The starting design is a 94-residue minibinder against an NLI interacting factor-like phosphatase from Planctomycetia, whose sequence here may cover just one domain.

Target: MVYLRPYLAEFLEQTSQLFKLALWSSSSPDYVEAIVSQIIPASVSLEFAWSRDRCITRFDPEWQSYYYVKDLRKVKRYGYDLNRTLIVDDTPRKVERNYGNAIYVTPWYGDDRQDNELRRLAAYLPKFCEAPNLRRIEKRNWKNREY

Starting binder: DPILILHAFDEPGEPLTRVDPEFDRAYRTGTIDLALLDDLQRRYGGDPALAAAINELRAIVTSPFAEPFRRYLRDRDRRDRRNGRRRRDRRFFF

Predicted complex (target, then binder):
Amino acid sequence: MVYLRPYLAEFLEQTSQLFKLALWSSSSPDYVEAIVSQIIPASVSLEFAWSRDRCITRFDPEWQSYYYVKDLRKVKRYGYDLNRTLIVDDTPRKVERNYGNAIYVTPWYGDDRQDNELRRLAAYLPKFCEAPNLRRIEKRNWKNREY
Amino acid sequence: DPILILHAFDEPGEPLTRVDPEFDRAYRTGTIDLALLDDLQRRYGGDPALAAAINELRAIVTSPFAEPFRRYLRDRDRRDRRNGRRRRDRRFFF
């Protein structure tokens, strides 16, 4: 908790009761392994923990650089119903293929110990548990809505 | 049950490894300290993406996870050198 975004452990425990949980990072496999082994509570079971190798690579001609995209077709091929899939990310272009499935959180850089984003997200997420197609629920500006 | 796919934090400091050789060495050897971060802030703090990377690292090295993170980096570097000796070949585009 000291290094971790505030309320991470509570968030994981609360959401694991309502959702199957998974992890997907555009970081290296070694880093994701470290997160799973050192940060994810033993009480939390992950469906998968994917790293950069499951992302697709795109080139941005304006910046002459590569970036990684989490394409939910890979999640569908793994056996999950995208009508019942949410992906949380702080960087919109990482999920550009599936904006309807995405909830965006404010990036956290380890400096704001007063951050409450995960607490607010945990309060918001239960509205999706009964939705047959959660892609139809507007998720942009979710923090400005009643739960 | 629906599935919730969570973002993991990006590996702290990675953008700086591509622009600063002194930092890249400290990163690989797990020797990042506040003095280095203060120097990077002076040189790169005008770039929002690099400033963000510096802030993230500062939070880690002032936290209880500083030594676990440094150990992770050293262990990875040791494995990469060992595997490079056994497989030795890292080729561009290969």

The binder's first strand, I3 to H7, pairs with target backbone on both sides, along K20 to W24 and R84 to V88. The following loop reaches target S25 to S27 and Y31, while two helices touch Y3 and Y109. All structures and binding effects here are computed estimates that would need confirming by experiment.

Step 1 is E11D. Binder E11 rests against target Y31 and hydrogen-bonds through its backbone to S27. Predicted binding comes out stronger than for the start, so E11D is kept. D11 has no steady contact, but the binder shifts and its D10 takes over both interactions, suggesting an indirect benefit.

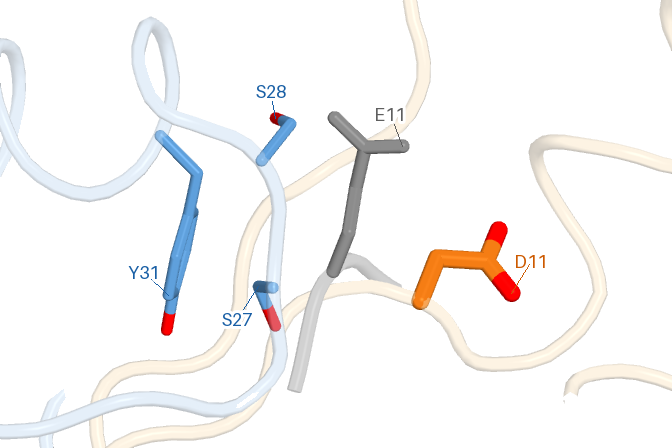
E11D near target S27, S28 and Y31, with the old side chain gray, the new one orange and target residues blue. Throughout, dashed lines are the polar contacts of just the one model drawn; the text goes by what most predictions agree on, which may be fewer bonds.

Step 2 is E56L/P68A. Binder E56 now forms a salt bridge with target K94, and P68 grazes target D111. The variant loses predicted affinity. The binder moves, L56 only brushes target Y109 and A68 has no lasting partner. Losing the charge pair may matter, though neither substitution is isolated.

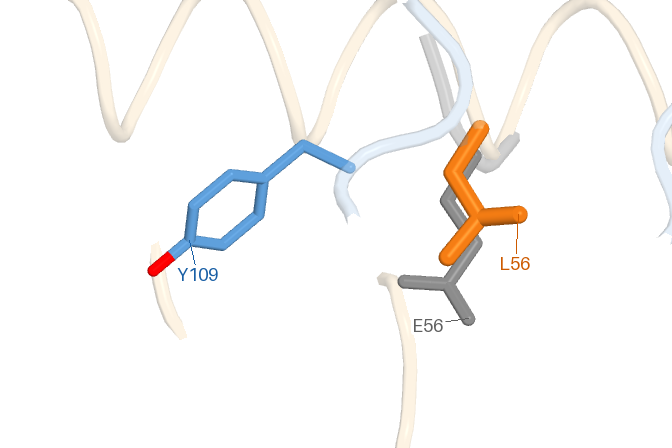
E56L by target Y109, with the old binder laid onto the new pose.

Step 3 is H7S, where the histidine lies against target D89 and D90. Modelled recognition of the target is intact, and the best design so far stands. Serine hydrogen-bonds to target K70, V88 and D89, but the neighboring loop loses bonds to S25 and S27, perhaps cancelling the gain.

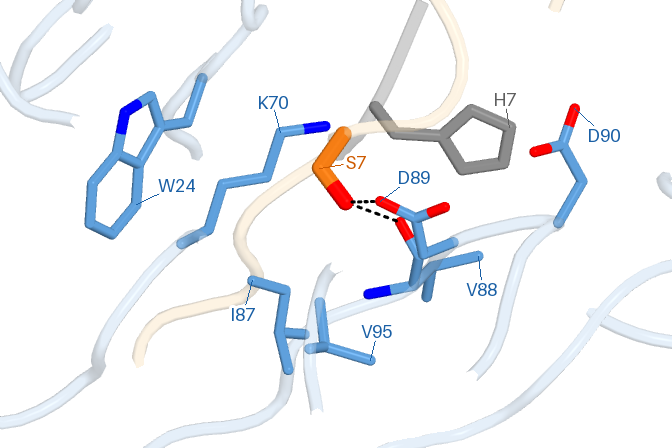
H7S among target W24, K70, V88, D89 and D90.

Step 4 is P2I/H7I. Binder P2 touches target F19 and R84 and pairs with the K20 backbone, while H7 meets target D89 and D90. Computed binding is weaker than for the best design so far. I2 retains only target F19, and I7 makes glancing contacts. Poorer seating at either end of the strand could be responsible.

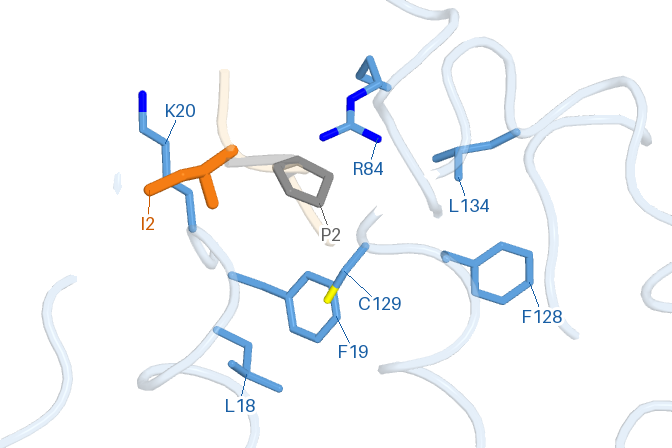
P2I beside target F19, K20 and R84.

Step 5 is F9D, at a residue whose backbone hydrogen-bonds to target Y31. The variant gains predicted affinity and is carried forward. D9 keeps that bond and adds a salt bridge to target K94, which plausibly outweighs repulsion from target D90 nearby.

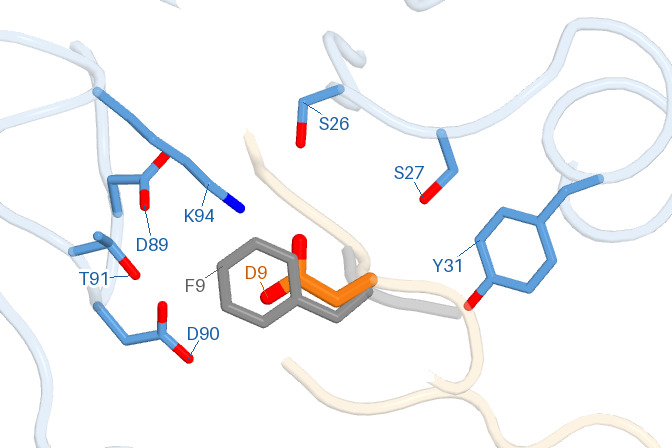
F9D near target Y31, D90 and K94.

Step 6 is A8S. Binder A8 makes a backbone hydrogen bond to target S25. Predicted recognition is essentially unchanged, and A8 stays. Serine adds a bond to target Y31, which may merely replace one to water.

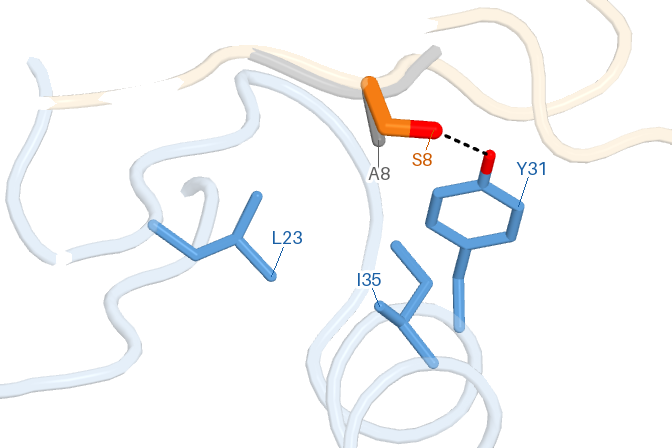
A8S beside target L23, Y31 and I35.

Step 7 combines H7S/A8S. Binder H7 now lies along target V88 to D90, and A8 bonds to target S25. With the pair, computed binding falls below the best design so far. The serines hydrogen-bond to target K70, D89 and Y31, but binder I5 leaves target W24. Each was neutral alone, though H7S was tried before F9D, so their effects seem to depend on their neighbors.

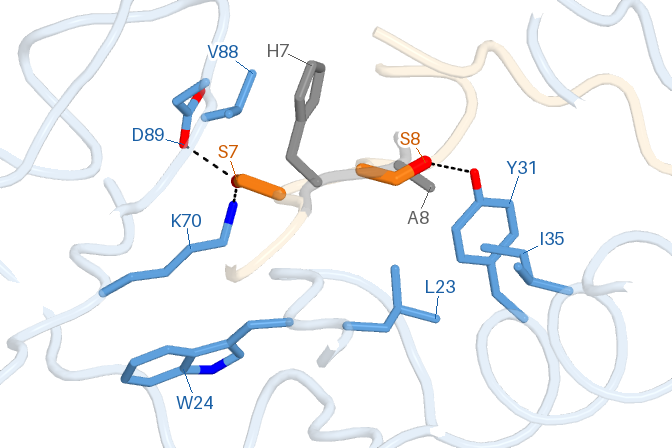
H7S/A8S near target W24, Y31, K70 and D89.

Step 8 is H7S/D89S. Besides H7's contacts with target V88 to D90, this involves the binder's own D89, which hydrogen-bonds to the backbone of target M1. The variant loses much of its predicted affinity. The pose changes, S89 only skims target Y109, and binder I3 and I5 lose target A22 and W24. A loosened strand may explain it, but the blame cannot be divided.

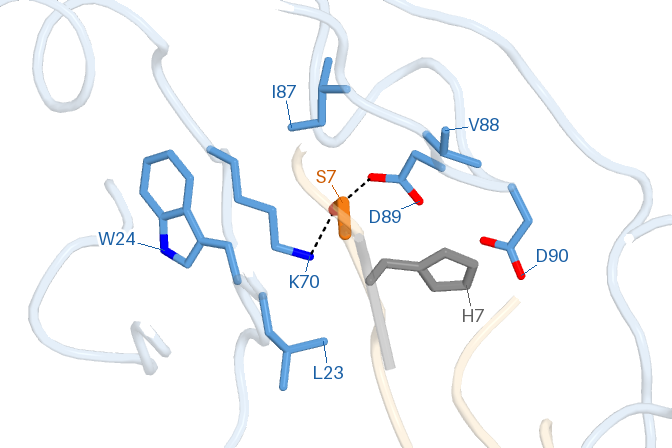
H7S among target W24, K70, I87 and D89.

Step 9 is F69L/F93K. Both phenylalanines contact target Y109, and F93 also meets W108. Modelled recognition is far poorer. L69 still reaches target Y109, while K93 trades the aromatic contacts for a salt bridge with target D90. A charge may be poor compensation for ring packing, although either substitution could contribute.

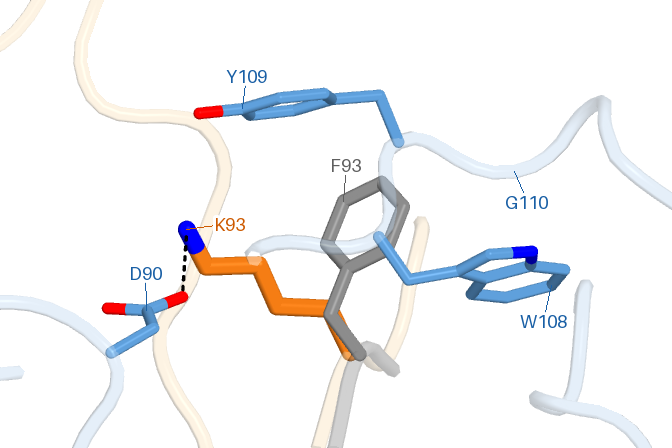
F93K near target D90, W108 and Y109.

Step 10 is D10Y/F92H. Binder D10 meets target S27 and Y31. F92 nestles among target V2, L4, Y31, I35 and I39 and pairs with the Y3 backbone. Predicted binding comes out far weaker than for the best design so far. Y10 stays against its partners without the backbone bond, and H92 is left with faint contacts. A polar ring probably suits that greasy patch badly, but D10Y may share the cost.

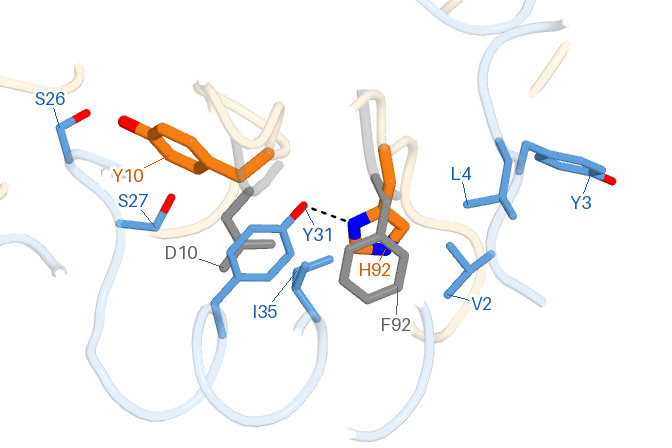
F92H/D10Y near target V2, L4, S27, Y31 and I35.

Step 11 is E56F, again replacing the salt-bridge partner of target K94. Predicted affinity drops sharply. F56 settles against target Y109 and G110, the binder shifts, and its helix loses contacts with target D60, S65 and Y68. Together with E56L, this suggests that the charge helps position the helix.

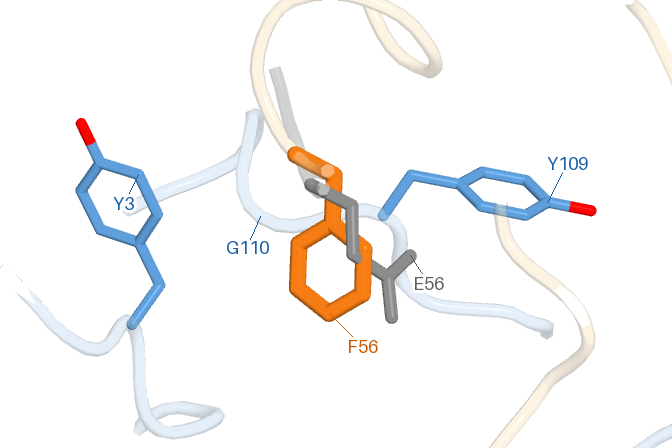
E56F by target Y109 and G110, with the old binder laid onto the new pose.

Step 12 is L4E/A8I. Binder L4 sits among target T15, F19, L21, L86 and L125, and A8 bonds to target S25. Computed recognition is much worse. E4 keeps the backbone pairing but loses target T15, L86 and L125, while I8 reaches target L23 and I35. Burying a carboxylate in a hydrophobic pocket is the likelier cause, though it is not tested alone.

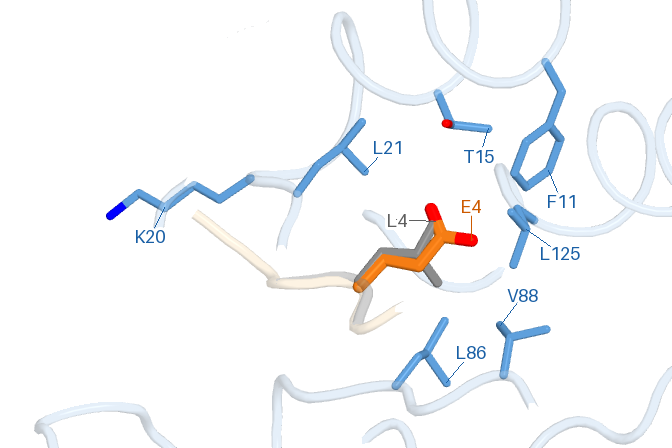
L4E among target T15, L21, L86, V88 and L125.

Step 13 is I60V/F92L. Binder I60 leans on target Y109, and F92 fills the patch around target I35. Predicted binding about equals the best design so far, which is retained. V60 hardly reaches target Y109, and L92 moves over to it, while binder R91 and F93 take up pairing with target Y3. The tail apparently compensates by rearranging, so F92 itself is not essential.

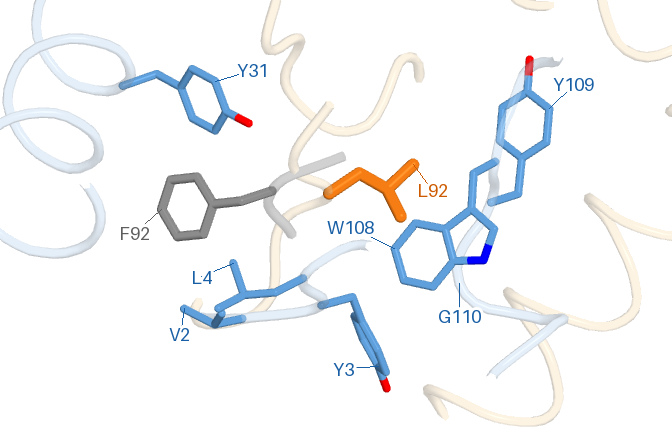
F92L near target Y3, Y31 and Y109.

Step 14 is I60W, at the same contact with target Y109. The variant suffers a large loss of predicted affinity. Tryptophan reaches target P107 too, but binder A51 loses its bond to target S65, and H7 leaves target V88 and D90. Since valine was tolerated, excess bulk is a plausible cause.

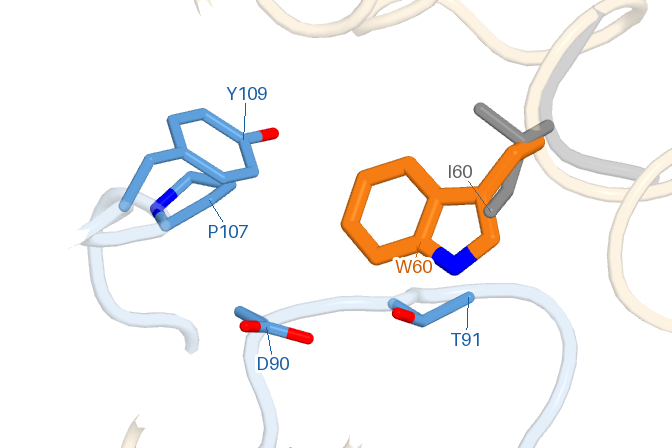
I60W by target P107 and Y109, with the old binder laid onto the new pose.

Step 15 is P2T/R71G. Binder P2 touches target F19, K20 and R84, and R71 forms a salt bridge with target D111. Modelled recognition holds level, and neither substitution is kept. T2 preserves proline's contacts and adds hydrogen bonds to target R84 and the C129 backbone, while G71 loses the bridge. The effects may offset each other, or both may be small.

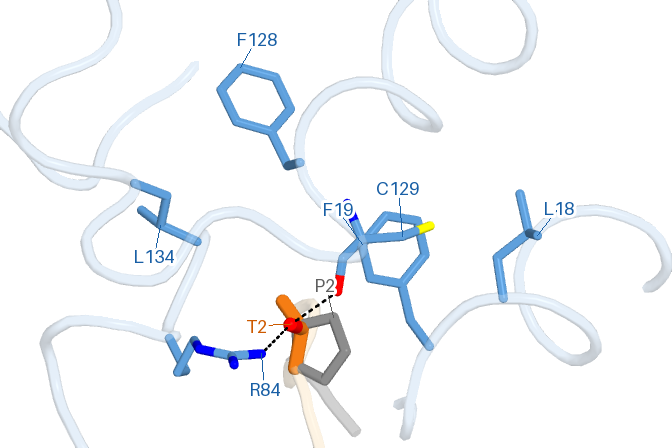
P2T near target F19, R84 and C129.

Step 16 is G45S, at a loop glycine that just brushes target Y66. Computed binding matches the best design so far, so glycine remains. Serine finds no steady partner, as expected of a peripheral position.

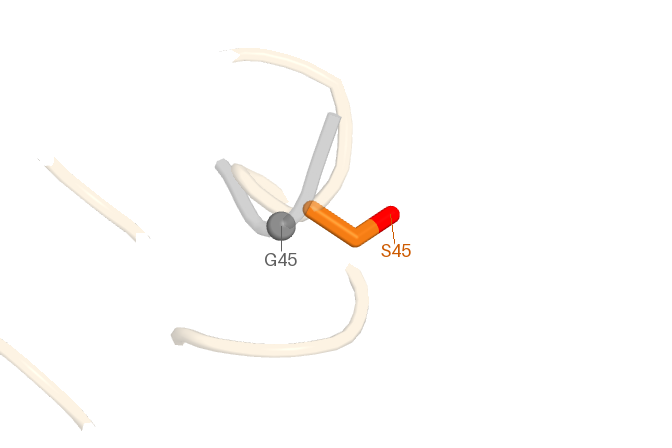
G45S, with no target residue close enough to draw.

Step 17 is F69W/D89S. Binder F69 contacts target Y109, and binder D89 bonds to target M1. The variant gains predicted affinity, and both substitutions are adopted. W69 stays on target Y109, S89 lies against M1 and Y3, and binder R90 pairs with their backbone. The larger ring or the reseated tail may help. Given step 8, D89S is not helpful in every setting.

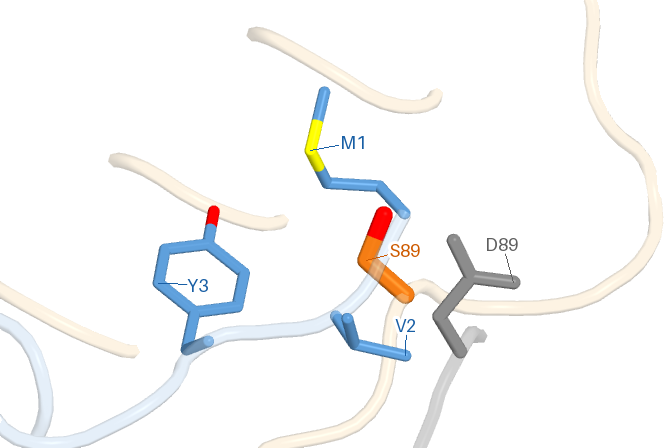
D89S beside target M1, V2 and Y3.

Step 18 is D10Q/P48Q. Binder D10 meets target S27 and Y31, and P48 lightly touches target Y66 and Y68. Predicted recognition improves, and both are kept. Q10 preserves the old contacts, while Q48 hydrogen-bonds to target T57 and rests against Y66. That added anchor is a reasonable explanation, though the pair is not separated.

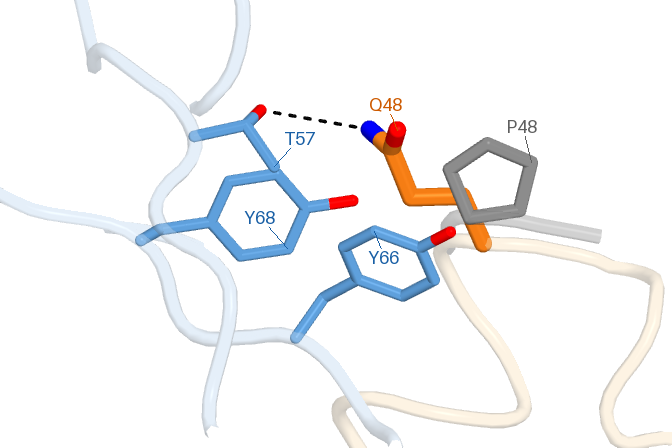
P48Q near target T57, Y66 and Y68.

The best design overall carries F9D/D10Q/E11D/P48Q/F69W/D89S. It is predicted to bind far better than the start, with a confidently modelled interface.

Final binder: DPILILHADQDPGEPLTRVDPEFDRAYRTGTIDLALLDDLQRRYGGDQALAAAINELRAIVTSPFAEPWRRYLRDRDRRDRRNGRRRRSRRFFF

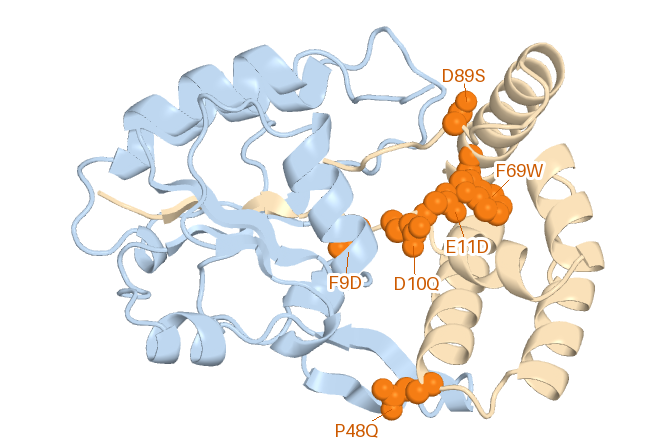
The final complex, with the target pale blue, the binder pale orange and side chains that differ from the start as orange spheres.

For this target, the predictions favor a strand paired on both edges, with hydrophobic side chains at binder positions 3 to 6 and histidine retained at 7. They favor acidic residues at 9 and 56 facing target K94, with D9 also reaching K70, and the shorter aspartate at 11. Around target Y109, they favor a modest aliphatic residue at 60 and, less certainly, an aromatic at 69. The tail does best paired with target M1 and Y3, with nonpolar residues at 92 and 93, and glutamine at 48 suits target T57.

The predictions argue against hydrophobic replacements for E56 and a bulky ring at 60. On evidence from paired substitutions only, they also disfavor charge at 4 or 93, histidine at 92, and H7S alongside A8S or D89S. Extra hydrogen bonds alone do not reliably improve predicted binding.